# Pairing a minibinder with a strand edge on an AMP-binding enzyme domain

An exposed strand edge poses a mixed chemical problem. Its backbone offers hydrogen bonds, while the side chains around it present a patchwork of nonpolar surface and charges of both signs. The site here is such an edge, on an AMP-binding enzyme C-terminal domain-containing protein from Eggerthellaceae. All structures and binding outcomes below are predictions, with no affinity measurements behind them.

Target sequence: MMLLDEKGGASDCGEAVVRTPAMMEGYYERPDLTREVLQDGWLRTGDVFARDEQGLYYFKARVKDVIKTGGENVYASEVQAVILSHPEVQDCVVKGVPDLVWGEAVAAIVQPMKGSALSPKAIQDFCKRHLASYKKPQKIGLVDDLGRDESGKVGADRMNELFSLAES

Starting minibinder: GRHYYIELKVRNKGDEKPNSSKFAVDKEGKIPRFMYDGVDVEVLEVKKNSVKVKIDGKVYELKNGEEKEIELSDGRIVDAILDIRD

Folding the sequences together gives this model.
Amino acid sequence: MMLLDEKGGASDCGEAVVRTPAMMEGYYERPDLTREVLQDGWLRTGDVFARDEQGLYYFKARVKDVIKTGGENVYASEVQAVILSHPEVQDCVVKGVPDLVWGEAVAAIVQPMKGSALSPKAIQDFCKRHLASYKKPQKIGLVDDLGRDESGKVGADRMNELFSLAES
Amino acid sequence: GRHYYIELKVRNKGDEKPNSSKFAVDKEGKIPRFMYDGVDVEVLEVKKNSVKVKIDGKVYELKNGEEKEIELSDGRIVDAILDIRD
Repeated sequence: MMLLDEKGGASDCGEAVVRTPAMMEGYYERPDLTREVLQDGWLRTGDVFARDEQGLYYFKARVKDVIKTGGENVYASEVQAVILSHPEVQDCVVKGVPDLVWGEAVAAIVQPMKGSALSPKAIQDFCKRHLASYKKPQKIGLVDDLGRDESGKVGADRMNELFSLAES
Repeated sequence: GRHYYIELKVRNKGDEKPNSSKFAVDKEGKIPRFMYDGVDVEVLEVKKNSVKVKIDGKVYELKNGEEKEIELSDGRIVDAILDIRD
């Protein structure tokens, strides 16, 4: 297994790619992941890992959940986990949204507990205490209901509405 | 349908290039409270050609197409713009 940076170079943190002769001979993986075959039989896993000094690998995020803000990588799942740890937060979603200055900005839509007086500022301050400063959400909206479907997902149309991606 | 957008252009006093973001609100204010770049906005009322908002403790009525310049208590400048699209 090898980790690739954004330019396709070897790295200690990046998307994991795997190569196995068995996969090249008709072995395949199913169906909750989309994988791409790179040149010379390397397969993109769609997962970001970091490798420590002992050579141990640990999962960081899914590639699609990485937010690229101001030249930094922010994992949406890490930000989401911090926001969900707030006692007045019932649910949230985190996503990168287009931003003219940063390329992408970290955005969060938060469903507070019923009756909570939680503000976007309080959520951002909480994030500042638990995350490096560049990871904090710069765009925060509150809603009464995220609108998760029966599978527990927020559908694509609802996500667009929540994150205000109205580019006319 | 009719769509309401609030754009915030946030800058330090004396700076020419603001950071900006746009938020979709509907006519019922489905996202009644949001924040960009530390600017907290509460949507109080959505009218046919205007939106009433609370920013930095003060109430403003944004009319479609008007740029409202607001000096925040922290010394920054926000230009708030309501954009209504049919």

The binder has 86 residues, so every higher residue number belongs to the target. Initially, Arg33, Met35 and Asp37, in and just after binder strand 3, pair their backbones with target Leu142, Ile140 and Gln138. Binder strand 2 meets target Lys139 and Ser164, and the loop between these strands lies near Val143 and Glu161. Each trial modifies the best design so far and is compared with it.

## The strand edge and its flanks

Trial 1 combines N19E with I31W and is predicted to be strongly deleterious. Beforehand, binder Asn19 in strand 2 only grazes target Val101, while loop residue Ile31 rests on Gly141 and Val143. The variant cannot be placed reliably. Tryptophan may be too bulky for that spot, or glutamate may be repelled by nearby target Asp99.

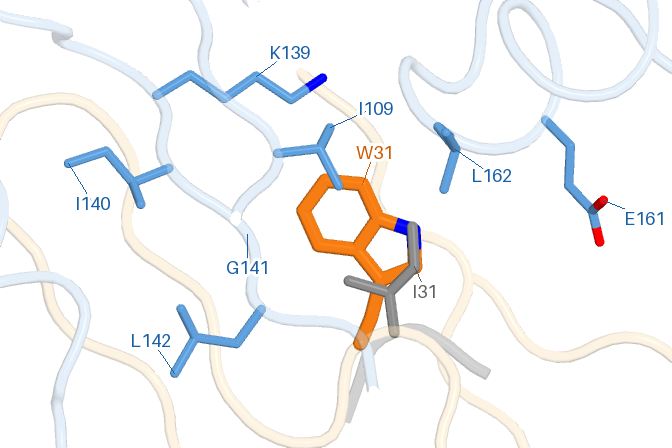
I31W is shown near target Gly141, Leu142 and Leu162, with the old side chain gray, the new one orange and target residues blue. Here and below, any dashes link polar atoms that lie close in one sampled model; only those that persist from model to model count as bonds in the text.

In trial 2, F23P and D40P make the modelled interaction much weaker. Binder Phe23 lies against target Lys139, and Asp40 in strand 4 skims Ser119 and Pro120. No dependable pose emerges with the prolines, which lack a backbone NH and plausibly distort the strands they occupy.

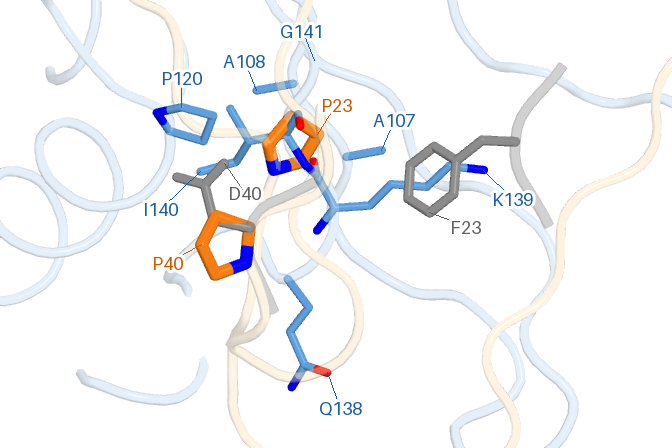
F23P and D40P are overlaid on the earlier pose, near target Pro120 and Lys139.

Trial 3 introduces G29V and Y36F, a pair predicted to be beneficial. Binder Gly29 has no steady partner, whereas valine reaches from the loop to target Glu161 and Leu162. Removing the hydroxyl of binder Tyr36 costs a hydrogen bond to Asp99 and leaves only light contacts. Elsewhere, binder Asn19 settles against Val101 and Ser21 against Lys139, while target Glu161 loses both its salt bridge with Lys30 and its like-charge neighbor Asp26. Added packing may outweigh the lost polar bonds, and both substitutions are kept.

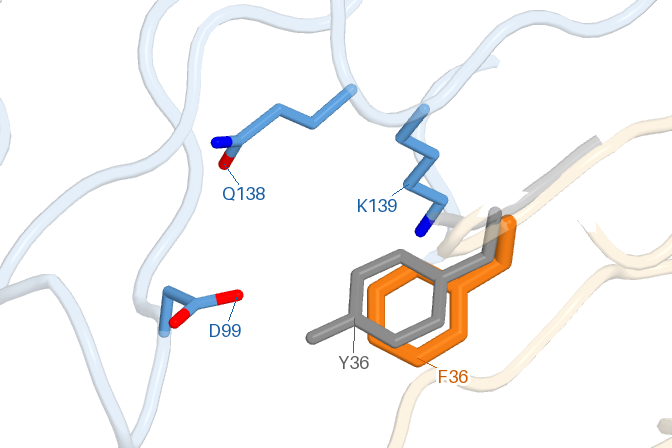
Y36F is shown with target Asp99, Gln138 and Lys139.

With N19R and D40E in trial 4, the modelled interaction gets much stronger. Binder Asn19 touches only Val101, but arginine adds a salt bridge to target Asp99, a hydrogen bond to Gln138 and contact with Trp102. Its long stem and positive tip seem well matched to this partly nonpolar, partly acidic patch. Binder Glu40 also meets Pro120 more fully than aspartate does, so credit cannot be divided. Binder Arg33 gains contact with Ser119, and Phe36 with Lys139. Both substitutions carry forward.

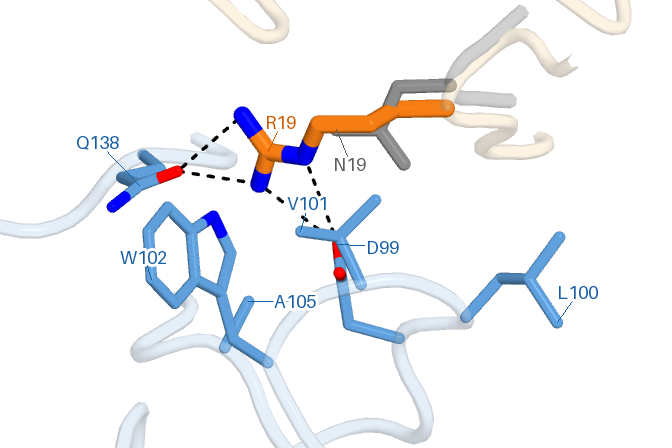
N19R is shown among target Asp99, Val101, Trp102 and Gln138.

## The pairing strand and its neighbors

Trial 5, R33I with M35K, is predicted to be highly deleterious. Both original binder residues pair with the target backbone, and their side chains cover target Pro120, with Met35 extending to Lys121 and Gln124. The variant's placement is uncertain, but lysine beside target Lys121 could be repelled, and branched isoleucine may fit poorly.

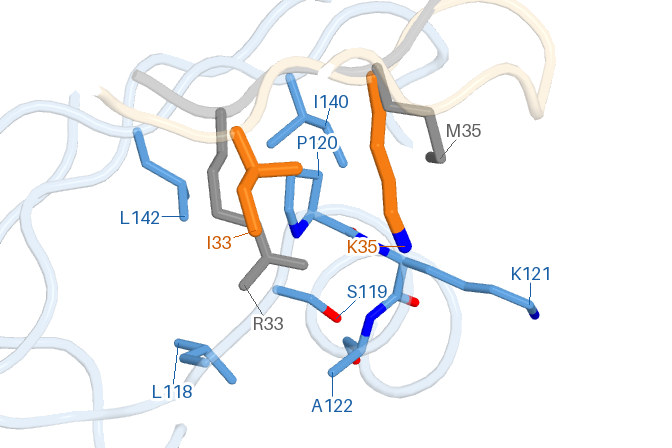
R33I and M35K are superimposed on the earlier pose, beside target Pro120, Lys121 and Leu142.

R33Y and S73D follow in trial 6, and the modelled interaction gets stronger. Binder Tyr33 retains arginine's contacts with target Ser119, Pro120 and Leu142, including the backbone bond, and its ring may suit this largely nonpolar surface. Binder loop position 73 has no steady target contact before or after. Meanwhile, binder Glu40 shifts from Pro120 to Lys121 and hydrogen-bonds to its backbone. Both substitutions are retained, with their separate effects unknown.

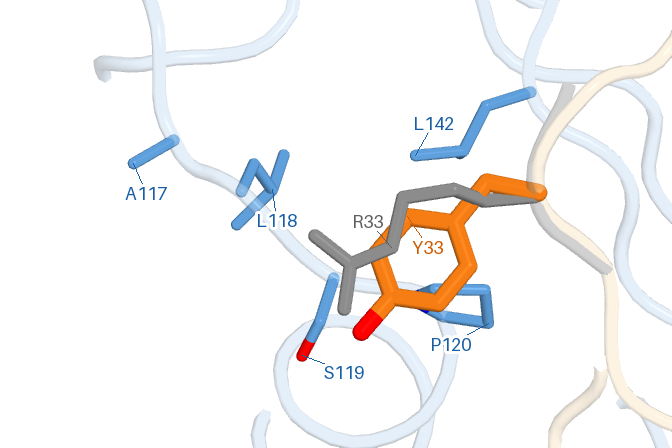
R33Y is shown with target Ser119, Pro120 and Leu142.

Trial 7 applies R19N and E40D, which weaken the modelled interaction greatly. Binder Asn19 still touches Val101 and hydrogen-bonds to Asp99, but the salt bridge and the contacts with Trp102 and Gln138 disappear. The shorter Asp40 loses the bond to target Lys121, and binder Met35 trades its contact there for one with Ile140. This reversal of trial 4 suggests again that reach and charge matter within the pair.

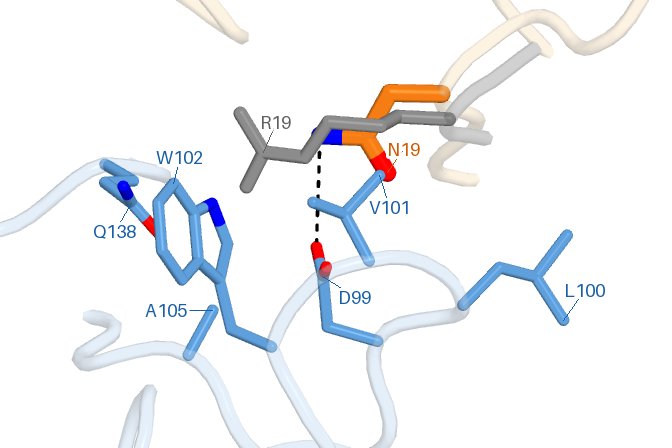
R19N is shown near target Asp99, Val101, Trp102 and Gln138.

For trial 8, M35T and F36S are predicted to be strongly deleterious. Binder Met35 covers the target helix from Pro120 to Gln124, and Phe36 leans on Lys139. Small polar replacements probably strip away this packing, although there is no trustworthy pose to confirm it.

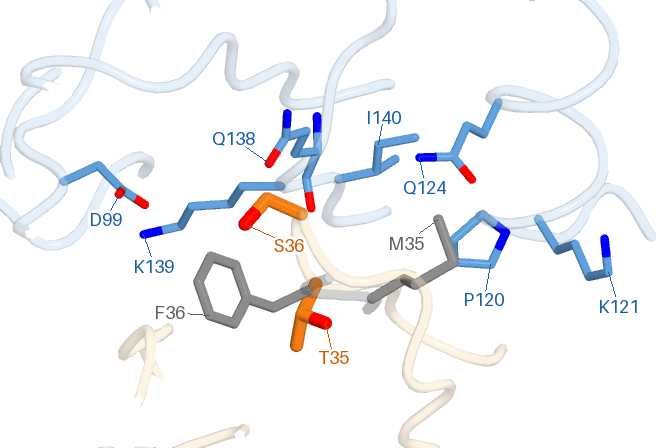
M35T and F36S are laid over the earlier pose, with target Pro120, Gln124 and Lys139.

Trial 9 pairs F23Y with E40H, and the modelled interaction becomes far weaker. The variant has no reliable placement. A hydroxyl may be hard to accommodate where binder Phe23 meets target Lys139, or histidine may fail to reproduce the bond from Glu40 to the Lys121 backbone.

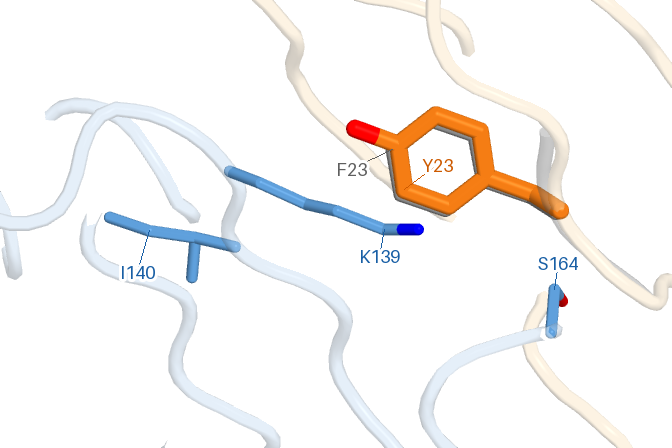
F23Y is overlaid on the earlier pose, near target Lys139, Ile140 and Ser164.

F34M and F36Q, in trial 10, are predicted to be very deleterious. Binder Phe34 only brushes target Pro120, Ile140 and Gly141, so its contacts explain little, though it may support the pairing strand. Glutamine at 36 removes the ring lying against target Lys139. Without a credible pose, either could be responsible.

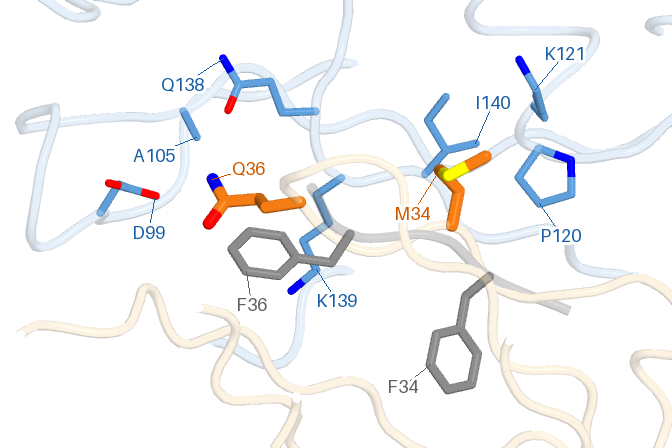
F34M and F36Q are placed on the earlier pose, beside target Pro120, Lys139 and Ile140.

## Strand 2 and the connecting loop

Trial 11 makes R19Y and R85H, leaving the modelled interaction much weaker. Binder Tyr19 keeps contact with target Val101 and Trp102 but loses the Asp99 salt bridge and the Gln138 hydrogen bond. Position 85, in binder strand 8, gives up only a glancing contact with Ser168. The likelier inference is that packing alone is insufficient at position 19.

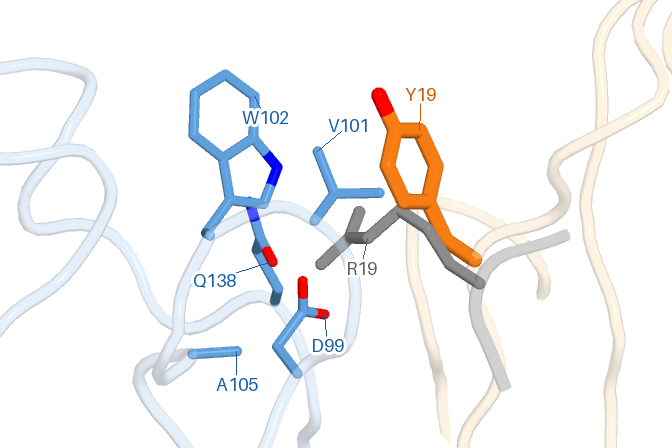
R19Y is shown among target Asp99, Val101, Trp102 and Gln138.

In trial 12, A24L with F36T is predicted to be strongly deleterious. Binder Leu24 preserves the backbone bond to target Ser164 and adds contact with Glu161. Thr36 replaces ring packing against target Lys139 with a hydrogen bond, and that lysine also loses its contacts with binder Lys22 and Phe23. The new interactions apparently cannot offset the disruption around Lys139.

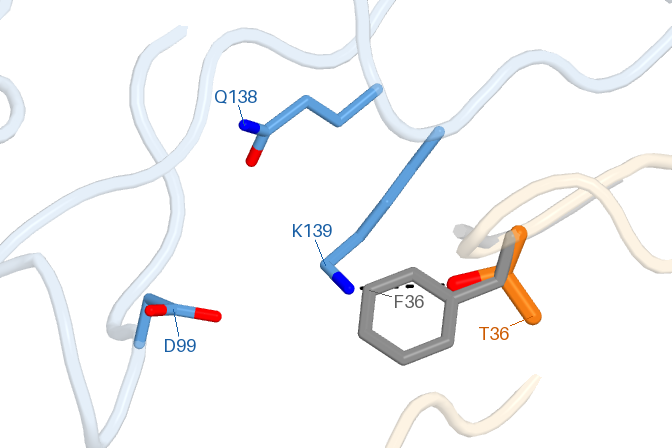
F36T is shown beside target Asp99, Gln138 and Lys139.

Trial 13 brings R19D and P32M, and the modelled interaction weakens sharply. Aspartate would face target Asp99 with a like charge in place of a salt bridge. Binder Pro32 hardly touches Leu142 but may shape the loop leading into strand 3. Both explanations are tentative, since the variant finds no convincing pose.

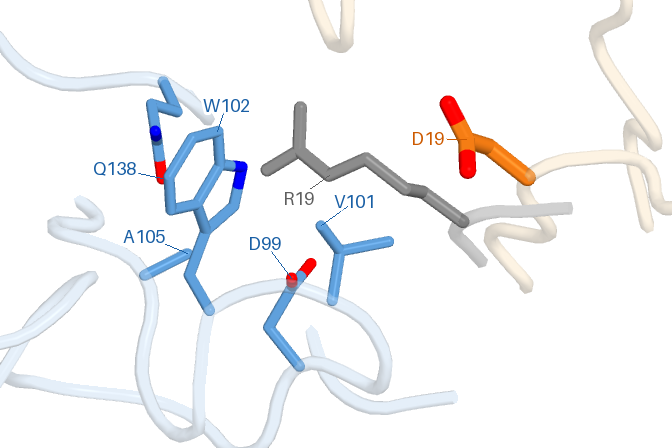
R19D is shown with target Asp99, Val101 and Gln138.

E28P and F34Y, in trial 14, are predicted to be highly deleterious. The backbone of binder Glu28 hydrogen-bonds to target Arg158, and proline could reshape that loop. Tyrosine adds a hydroxyl at position 34, where the sparse target contacts offer no explanation. The variant's binding geometry is unresolved.

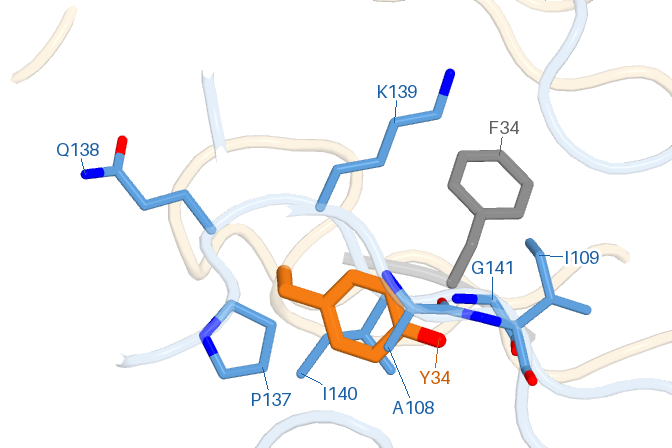
F34Y is superimposed on the earlier pose, near target Ile109, Ile140 and Gly141.

With K30I and P32A in trial 15, the modelled interaction gets far weaker. Both original loop residues merely graze the target around Leu142, so contacts do not account for the result, and no reliable pose remains. Losing proline's rigidity is one possible cause.

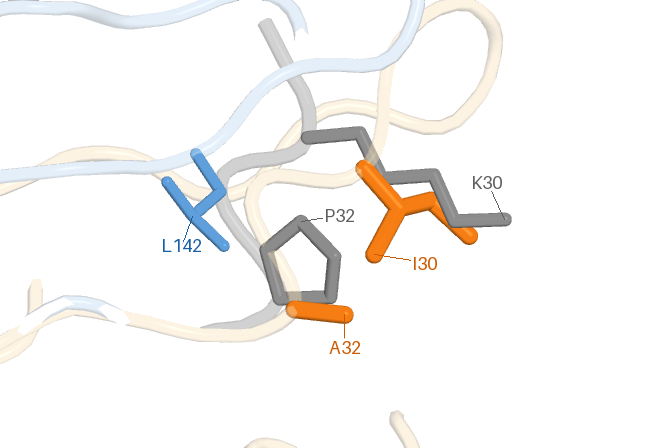
K30I and P32A are overlaid on the earlier pose, beside target Leu142.

Trial 16 combines A24N with K30G and is predicted to be beneficial. Binder Asn24 keeps the backbone bond to target Ser164, and Gly30, like the lysine before it, only skims Val143. Nearby, binder Val29 gains a backbone hydrogen bond to Arg158, while Ile31 takes over its contact with Leu162. Glycine may let the loop settle differently, though its effect is not isolated. Both substitutions are kept.

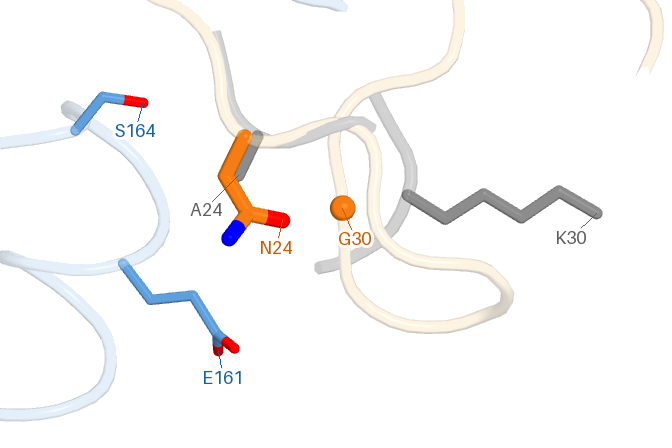
A24N and K30G are shown with target Glu161 and Ser164.

## The whole interface

The best design overall comes from trial 16 and carries N19R, A24N, G29V, K30G, R33Y, Y36F, D40E and S73D. Its modelled interaction is much stronger than the starting design's, and its interface is predicted with confidence.

Final sequence: GRHYYIELKVRNKGDEKPRSSKFNVDKEVGIPYFMFDGVEVEVLEVKKNSVKVKIDGKVYELKNGEEKEIELDDGRIVDAILDIRD

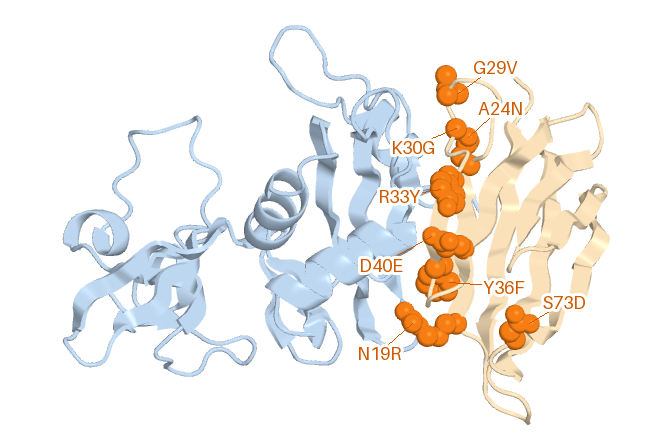
The final complex shows the target in pale blue and the binder in pale orange, with side chains that differ from the start as orange spheres.

The predictions favor backbone pairing through binder positions 33, 35 and 37, surrounded by substantial side-chain packing. Tyr33 and Met35 cover the area around target Pro120, Phe23 and Phe36 lie against Lys139, and Ile31 meets Val143 and Leu162. On the flanks, they favor a long positive side chain at 19 for target Asp99 and Gln138, together with glutamate at 40 to reach the Lys121 backbone. The preferred loop has Val29, Gly30 and Pro32. Its Asp26 again sits near the like charge of target Glu161, and no trial tests that position.

The predictions disfavor acidic residues at 19, prolines in the strands, lysine or threonine at 35, nonaromatic polar residues at 36, and the tested replacements of Phe23, Ile31, Pro32 and Phe34. Because every trial changes two residues, each of these single-position preferences remains an inference.